Designing a minibinder against a small protein from phage HP1

The target is the uncharacterized 11.3 kDa protein in the lys 3' region of Haemophilus phage HP1.

Target sequence: MEKTQAQSLLEKLTGNLKDSVTLNVAGVDFTFIRDNAAYDQMLNDIESNNKVTPIKDYLLAIVAREQKEALLEIIHVPTLAAQLAAKVNEVFVPEIQITVKN

Starting binder: SRAATRRRLEATLRAVREYRRQLRELGDDSAEGRRYRSLFSKLERRIEKLLRQIDIDLDAEEVAFVFFLFALYTKQVRPYIRAVRAAQ

Every structure here is modelled, and every verdict on binding is a prediction drawn from those models rather than a measurement.

What happens when the starting binder, our first baseline, takes the mutations R46F, E61L and Q76V? Its Arg46 hydrogen bonds to target Asn50, Glu61 rests against target Val52, and Gln76 grazes target Tyr39 and Leu43. The design is predicted to bind far worse, with no reliable pose. Losing three polar side chains may be costly, but their effects cannot be separated.

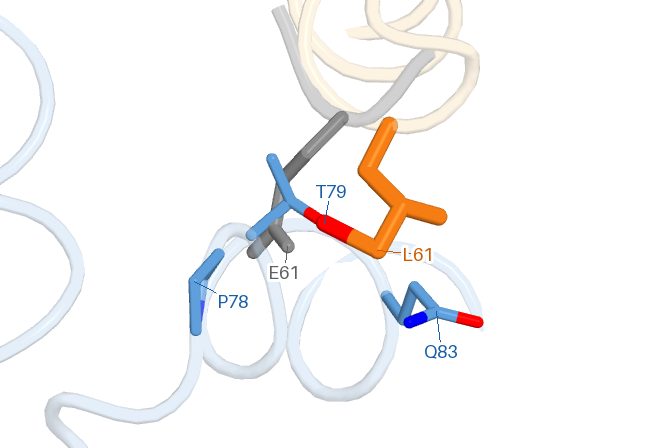
E61L near target Pro78, Thr79 and Gln83, with the old binder overlaid on the new pose, the old side chain gray, the new one orange and target residues blue. Only one of the repeated predictions is pictured each time, with dashes for its possible hydrogen bonds; only those that persist from model to model count as bonds in the text.

How about K75Y, Q76I and R82H, all in the binder's third helix? Lys75 hydrogen bonds to the target backbone at Asn89 and Val93, Gln76 brushes target Tyr39 and Leu43, and Arg82 forms a salt bridge with target Glu95. The modelled interaction gets much weaker, and the binder's placement becomes uncertain. Removing two positive charges near a target glutamate is one plausible cause.

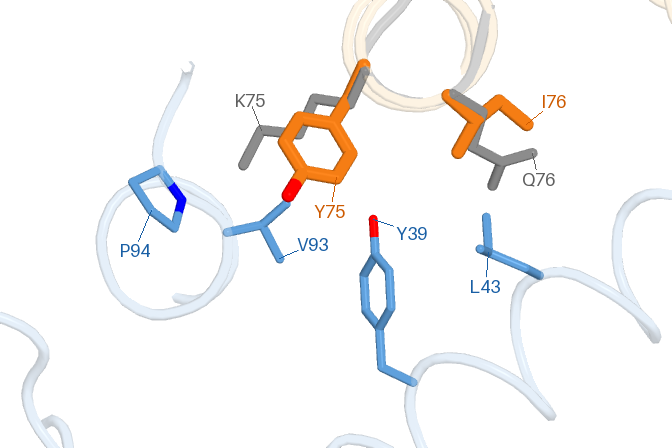
K75Y and Q76I, overlaid near target Tyr39, Leu43 and Val93.

What do R46Q and F65T do? Binder Arg46 bonds to target Asn50, while Phe65 lies against target Asn50, Lys51, Val52 and Ile55. The pair is computed to be unfavorable. Gln46 has no lasting partner, and Thr65 only skims target Val52 and Ala82. Binder Leu69 and Tyr73 settle against target Ile46, apparently without making up for the shortened side chains.

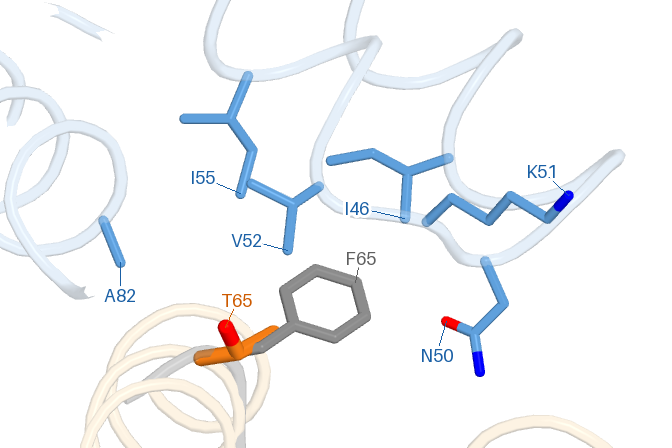
F65T beside target Asn50, Lys51, Val52 and Ile55.

Where do A60N, F68I and A83W lead? Binder Phe68 nestles among target Met42, Ile55, Ala85 and Ala86, whereas Ala60 just reaches target Thr79 and Ala83 has no consistent contact. These mutations are predicted to impair binding severely, leaving no dependable pose. Isoleucine may be unable to fill the hydrophobic space that the ring occupies.

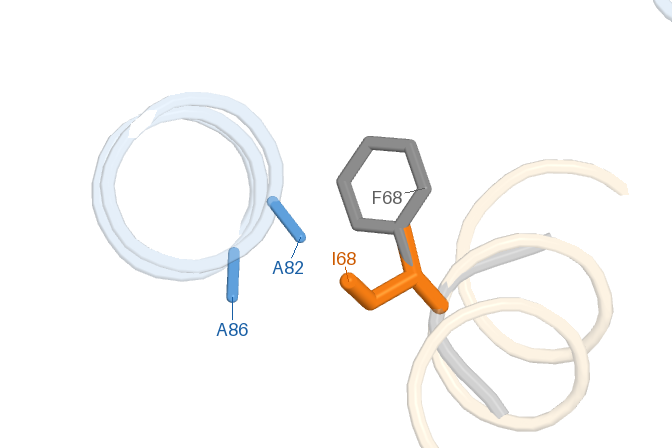
F68I, overlaid near target Ala82 and Ala86.

How does the binder respond to L69Y with L72Q? Its Leu69 lightly touches target Ile46, and Leu72 leans on target Tyr39 and Leu43. This design is predicted to bind worse. Tyr69 meets target Ile46, Pro54 and Ile55, and Gln72 hydrogen bonds to target Tyr39. However, the binder shifts, and its Arg46 and Phe65 lose interactions with target Asn50, which may outweigh the gains.

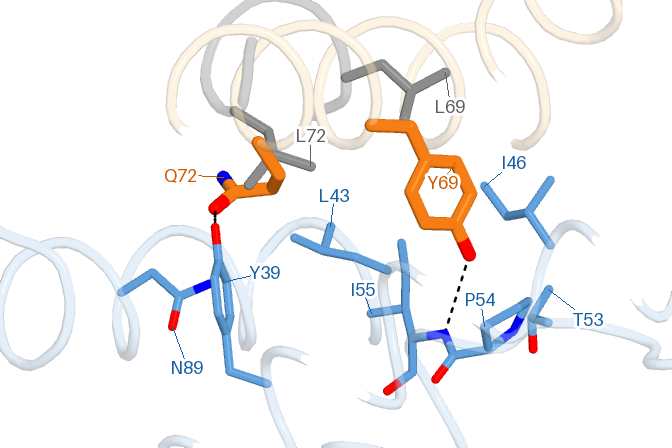
L69Y and L72Q with target Tyr39, Leu43, Ile46 and Ile55.

What if L69Y comes with F65V? Binder Leu69 grazes target Ile46, and Phe65, a helical turn away, covers target Asn50 through Val52 and Ile55. The modelled interaction gets stronger, and this becomes the baseline. Val65 stays against target Lys51 and Val52, while Tyr69 spreads over target Ile46, Asn50, Lys51 and Ile55 and hydrogen bonds to that lysine's backbone. The smaller valine may make room for the new ring.

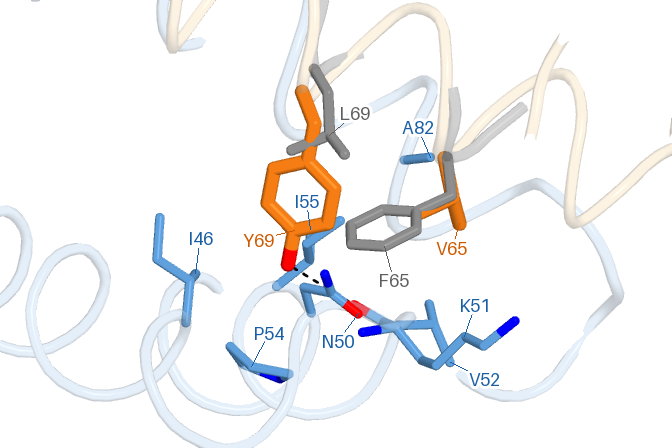
F65V and L69Y with target Ile46, Asn50, Lys51, Val52 and Ile55.

What do L72Q and T74S do to this baseline? Binder Leu72 sits against target Tyr39 and Leu43, and Thr74 has no regular partner. Predicted binding is about the same, so neither mutation is kept. Gln72 hydrogen bonds to target Tyr39 and Asn89, but binder Arg46 loses its bond to the backbone of target Asn50. Gains and losses may roughly cancel.

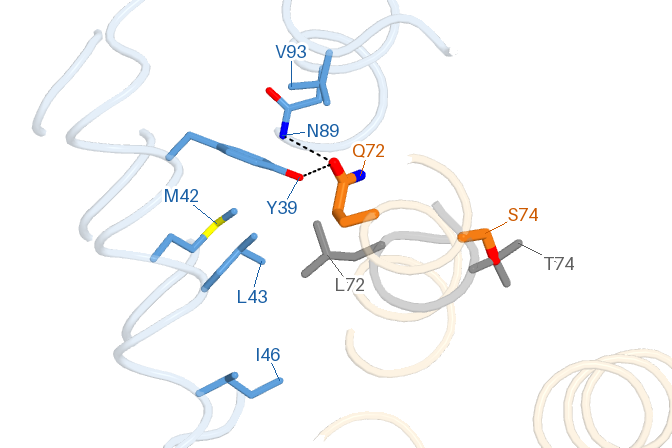
L72Q and T74S near target Tyr39, Leu43 and Asn89.

And L72Q alongside I54P and A60M? Binder Leu72 contacts target Tyr39 and Leu43, Ile54 lies in a loop off the interface, and Ala60 skims target Thr79. The design is predicted to bind far better, and all three mutations enter the baseline. Gln72 keeps both of leucine's neighbors and adds a hydrogen bond to target Tyr39, while Pro54 and Met60 gain no contacts. Elsewhere, binder Lys42 takes over the salt bridge to target Glu47 from Arg35, which now bonds to target Asn44. Proline might stiffen the loop, but no single mutation can be credited, especially given the earlier results with Gln72.

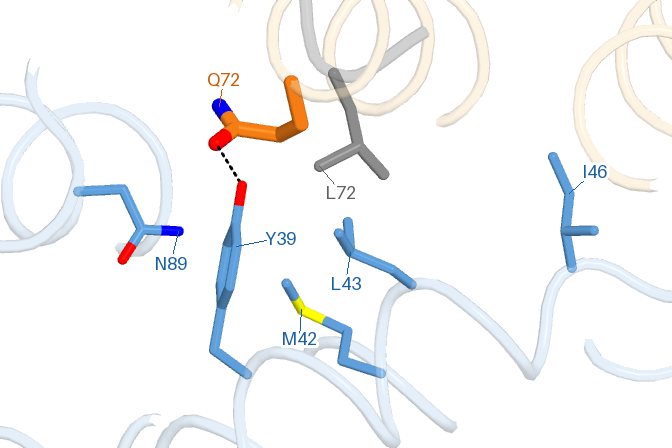
L72Q among target Tyr39, Met42, Leu43 and Asn89.

What comes of K42G and Q76W? Binder Lys42 lies along target Ile46 and pairs with target Glu47, while Gln76 brushes target Tyr39, Leu43 and Val93. The combination is computed to be highly unfavorable, and no clear pose emerges. Glycine cannot form the salt bridge and may loosen the second helix, while tryptophan could crowd the interface.

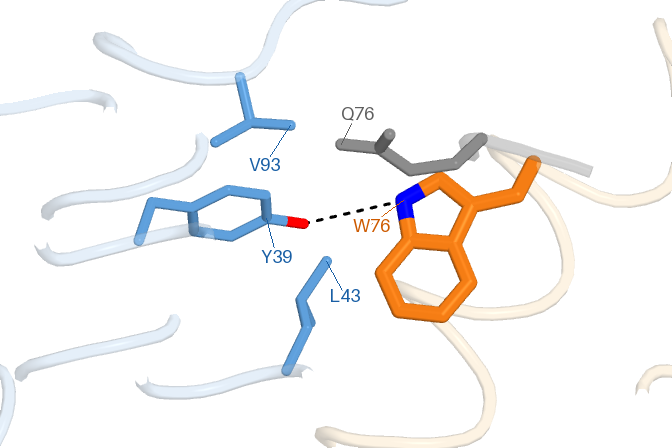
Q76W near target Tyr39, Leu43 and Val93.

How do Y69M and Q72H fare? Binder Tyr69 now bonds to the backbone of target Met42 and touches target Leu43 and Ile46, and Gln72 bonds to target Tyr39. The modelled interaction gets far weaker, without a trustworthy pose. Methionine lacks tyrosine's hydroxyl, and histidine may not reproduce glutamine's hydrogen bond geometry.

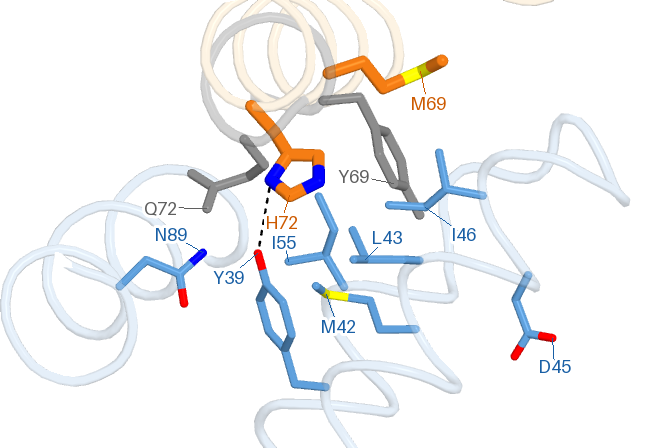
Y69M and Q72H with target Tyr39, Met42, Leu43 and Ile46.

What about A64T and Y73I? Binder Ala64 rests on target Thr79, while Tyr73 covers target Leu43 and Ile46 and bonds to that leucine's backbone. The mutations are predicted to impair binding. Thr64 keeps alanine's contact, but Ile73 hardly reaches either of tyrosine's partners, suggesting that this hydrophobic patch prefers a broad ring.

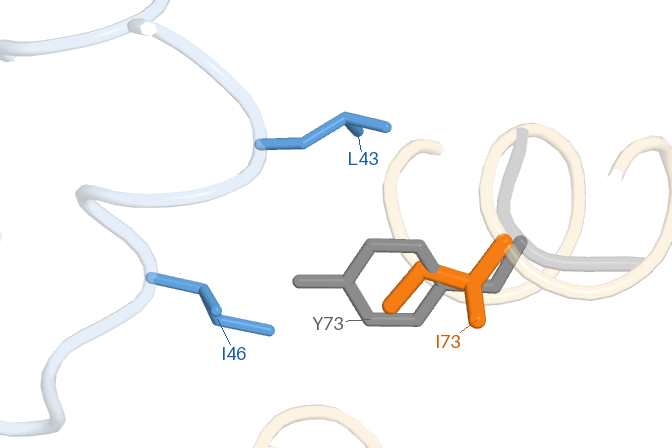
Y73I beside target Leu43 and Ile46.

What follows from R35Y and E61M? Binder Arg35 hydrogen bonds to target Asn44, and Glu61 to the backbone of target Thr79. This design is predicted to bind much worse and cannot be placed with confidence. The replacements probably struggle to supply those two polar links.

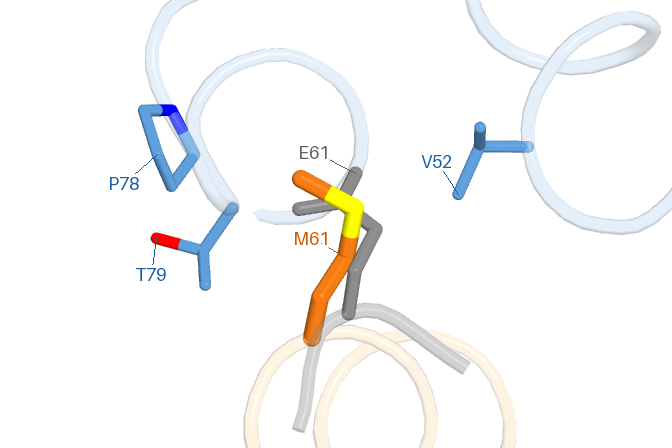
E61M near target Val52, Pro78 and Thr79.

How do three leucines, Y36L, V65L and Y69L, affect things? Binder Tyr36 has no stable contact, Val65 touches target Val52 and Ile55, and Tyr69 engages target Met42, Leu43 and Ile46. The set is computed to be strongly unfavorable. Leu65 retains only target Val52, and Leu69 only target Ile46. The binder moves and its Lys42 loses the salt bridge, so a changed fit on the third helix may disturb the second.

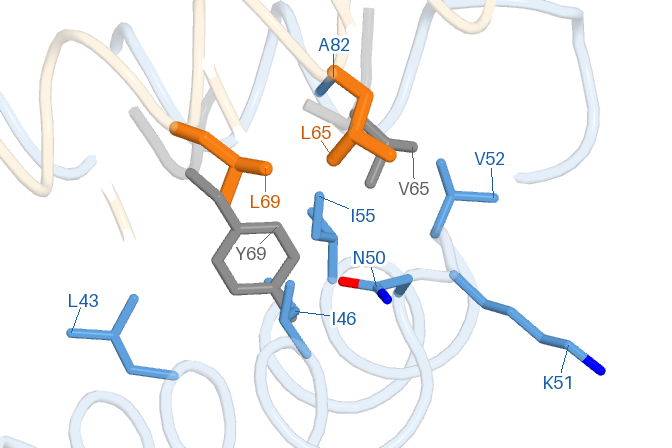
V65L and Y69L with target Leu43, Ile46, Val52 and Ile55.

What happens when Y69L is paired with M60P? Binder Met60 grazes target Thr79, and Tyr69 bonds to the target backbone at Met42. Here the modelled interaction gets much weaker. Pro60 keeps the faint contact, but Leu69 holds only target Ile46, and binder Lys42 again loses its salt bridge. That recurrence points toward the missing tyrosine, though proline could also distort the helix.

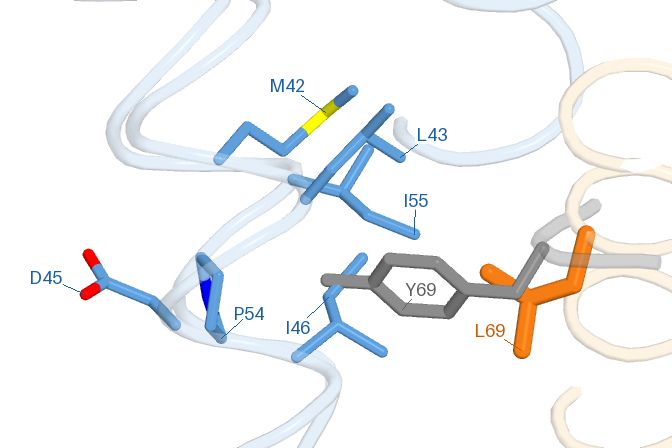
Y69L among target Met42, Leu43, Ile46 and Ile55.

Where do Y73F and K75I take the design? Binder Tyr73 and Lys75 hydrogen bond to the target backbone at Leu43 and Val93, respectively. The pair is predicted to improve binding slightly and joins the baseline. Both bonds disappear, yet Phe73 still covers target Leu43 and Ile46, Ile75 brushes target Val93, and binder Arg46 gains contact with target Lys51. At position 73, the ring seems to matter more than the hydroxyl.

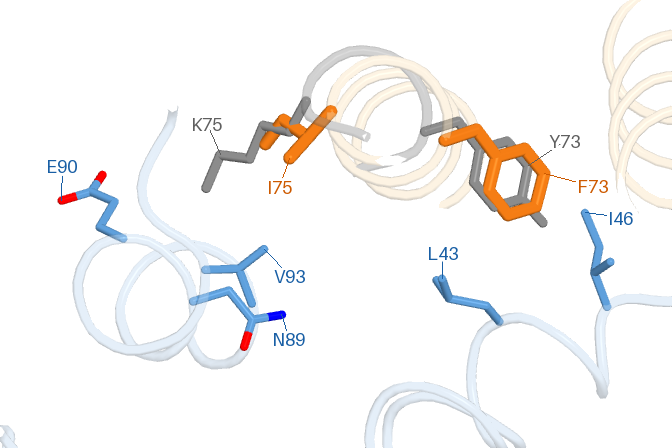
Y73F and K75I near target Leu43, Ile46 and Val93.

What if Y69L, Q72L and I75K restore three starting residues? Binder Tyr69 now leans on target Ile46, Gln72 bonds to target Tyr39, and Ile75 skims target Val93. The result is predicted to bind far worse. Both leucines keep the hydrophobic contacts and Lys75 regains its backbone bonds, but the bond to target Tyr39 goes, as do binder Lys42's contacts with target Ile46 and Glu47. Tyr69 and Gln72 may help position the whole binder.

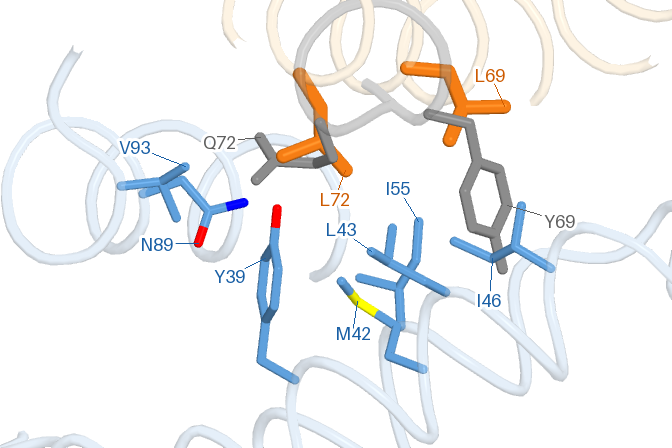
Y69L and Q72L with target Tyr39, Leu43 and Ile46.

What is the effect of L43H and F68I? The binder's Leu43 touches target Ile46, and its Phe68 sits among target Met42, Ile55, Ala85 and Ala86. The change is computed to be very unfavorable, with no reliable pose. Both designs containing F68I end this way, which suggests the ring matters, although a polar histidine beside target Ile46 could also hurt.

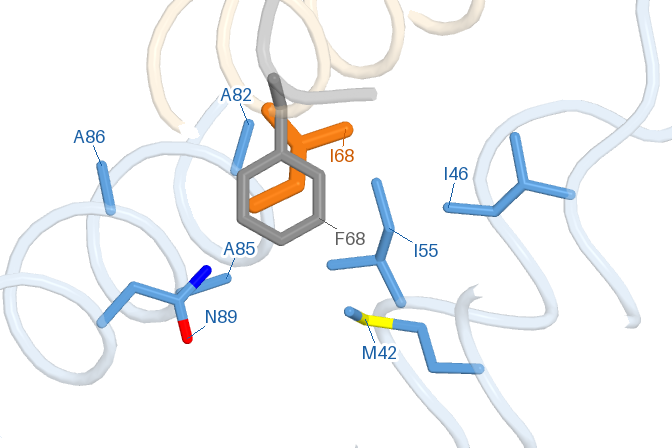
F68I among target Met42, Ile55, Ala85 and Ala86.

The best design overall carries I54P, A60M, F65V, L69Y, L72Q, Y73F and K75I, and is predicted to bind far better than the start, with a confidently modelled interface.

Final binder: SRAATRRRLEATLRAVREYRRQLRELGDDSAEGRRYRSLFSKLERRIEKLLRQPDIDLDMEEVAVVFFYFAQFTIQVRPYIRAVRAAQ

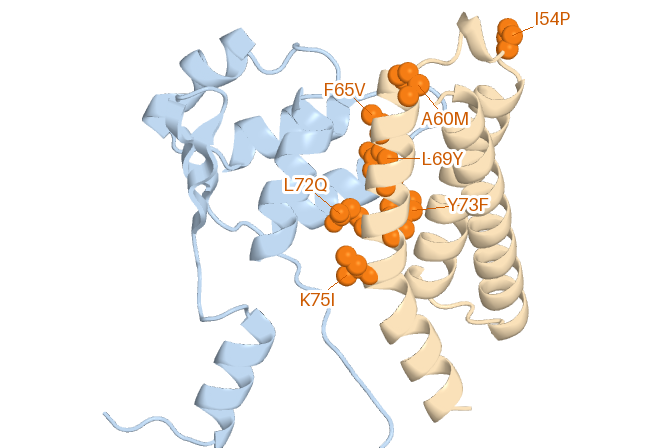
The final complex, with the target pale blue, the binder pale orange and side chains that differ from the start as orange spheres.

For this target, the predictions favor an aromatic center on the binder's third helix: Phe68 among target Met42, Ile55, Ala85 and Ala86, tyrosine at 69 against target Ile46, and a ring at 73 over target Leu43 and Ile46. Compact Val65 suits the surface at target Val52 when Tyr69 accompanies it. Gln72 offers both packing and a hydrogen bond at target Tyr39, though its value appears to depend on the other mutations.

Around that center, the models favor polar partners: binder Arg35 for target Asn44, Lys42 for target Glu47, Arg46 for target Asn50, Asp59 for target Lys51 and Arg78 for target Glu95, with Glu61 beside target Thr79. They argue against removing the rings at binder positions 68, 69 and 73, or stripping the charged side chains from 35, 42, 46 and 61. Because the mutations always come in groups, each preference for a single position remains an inference.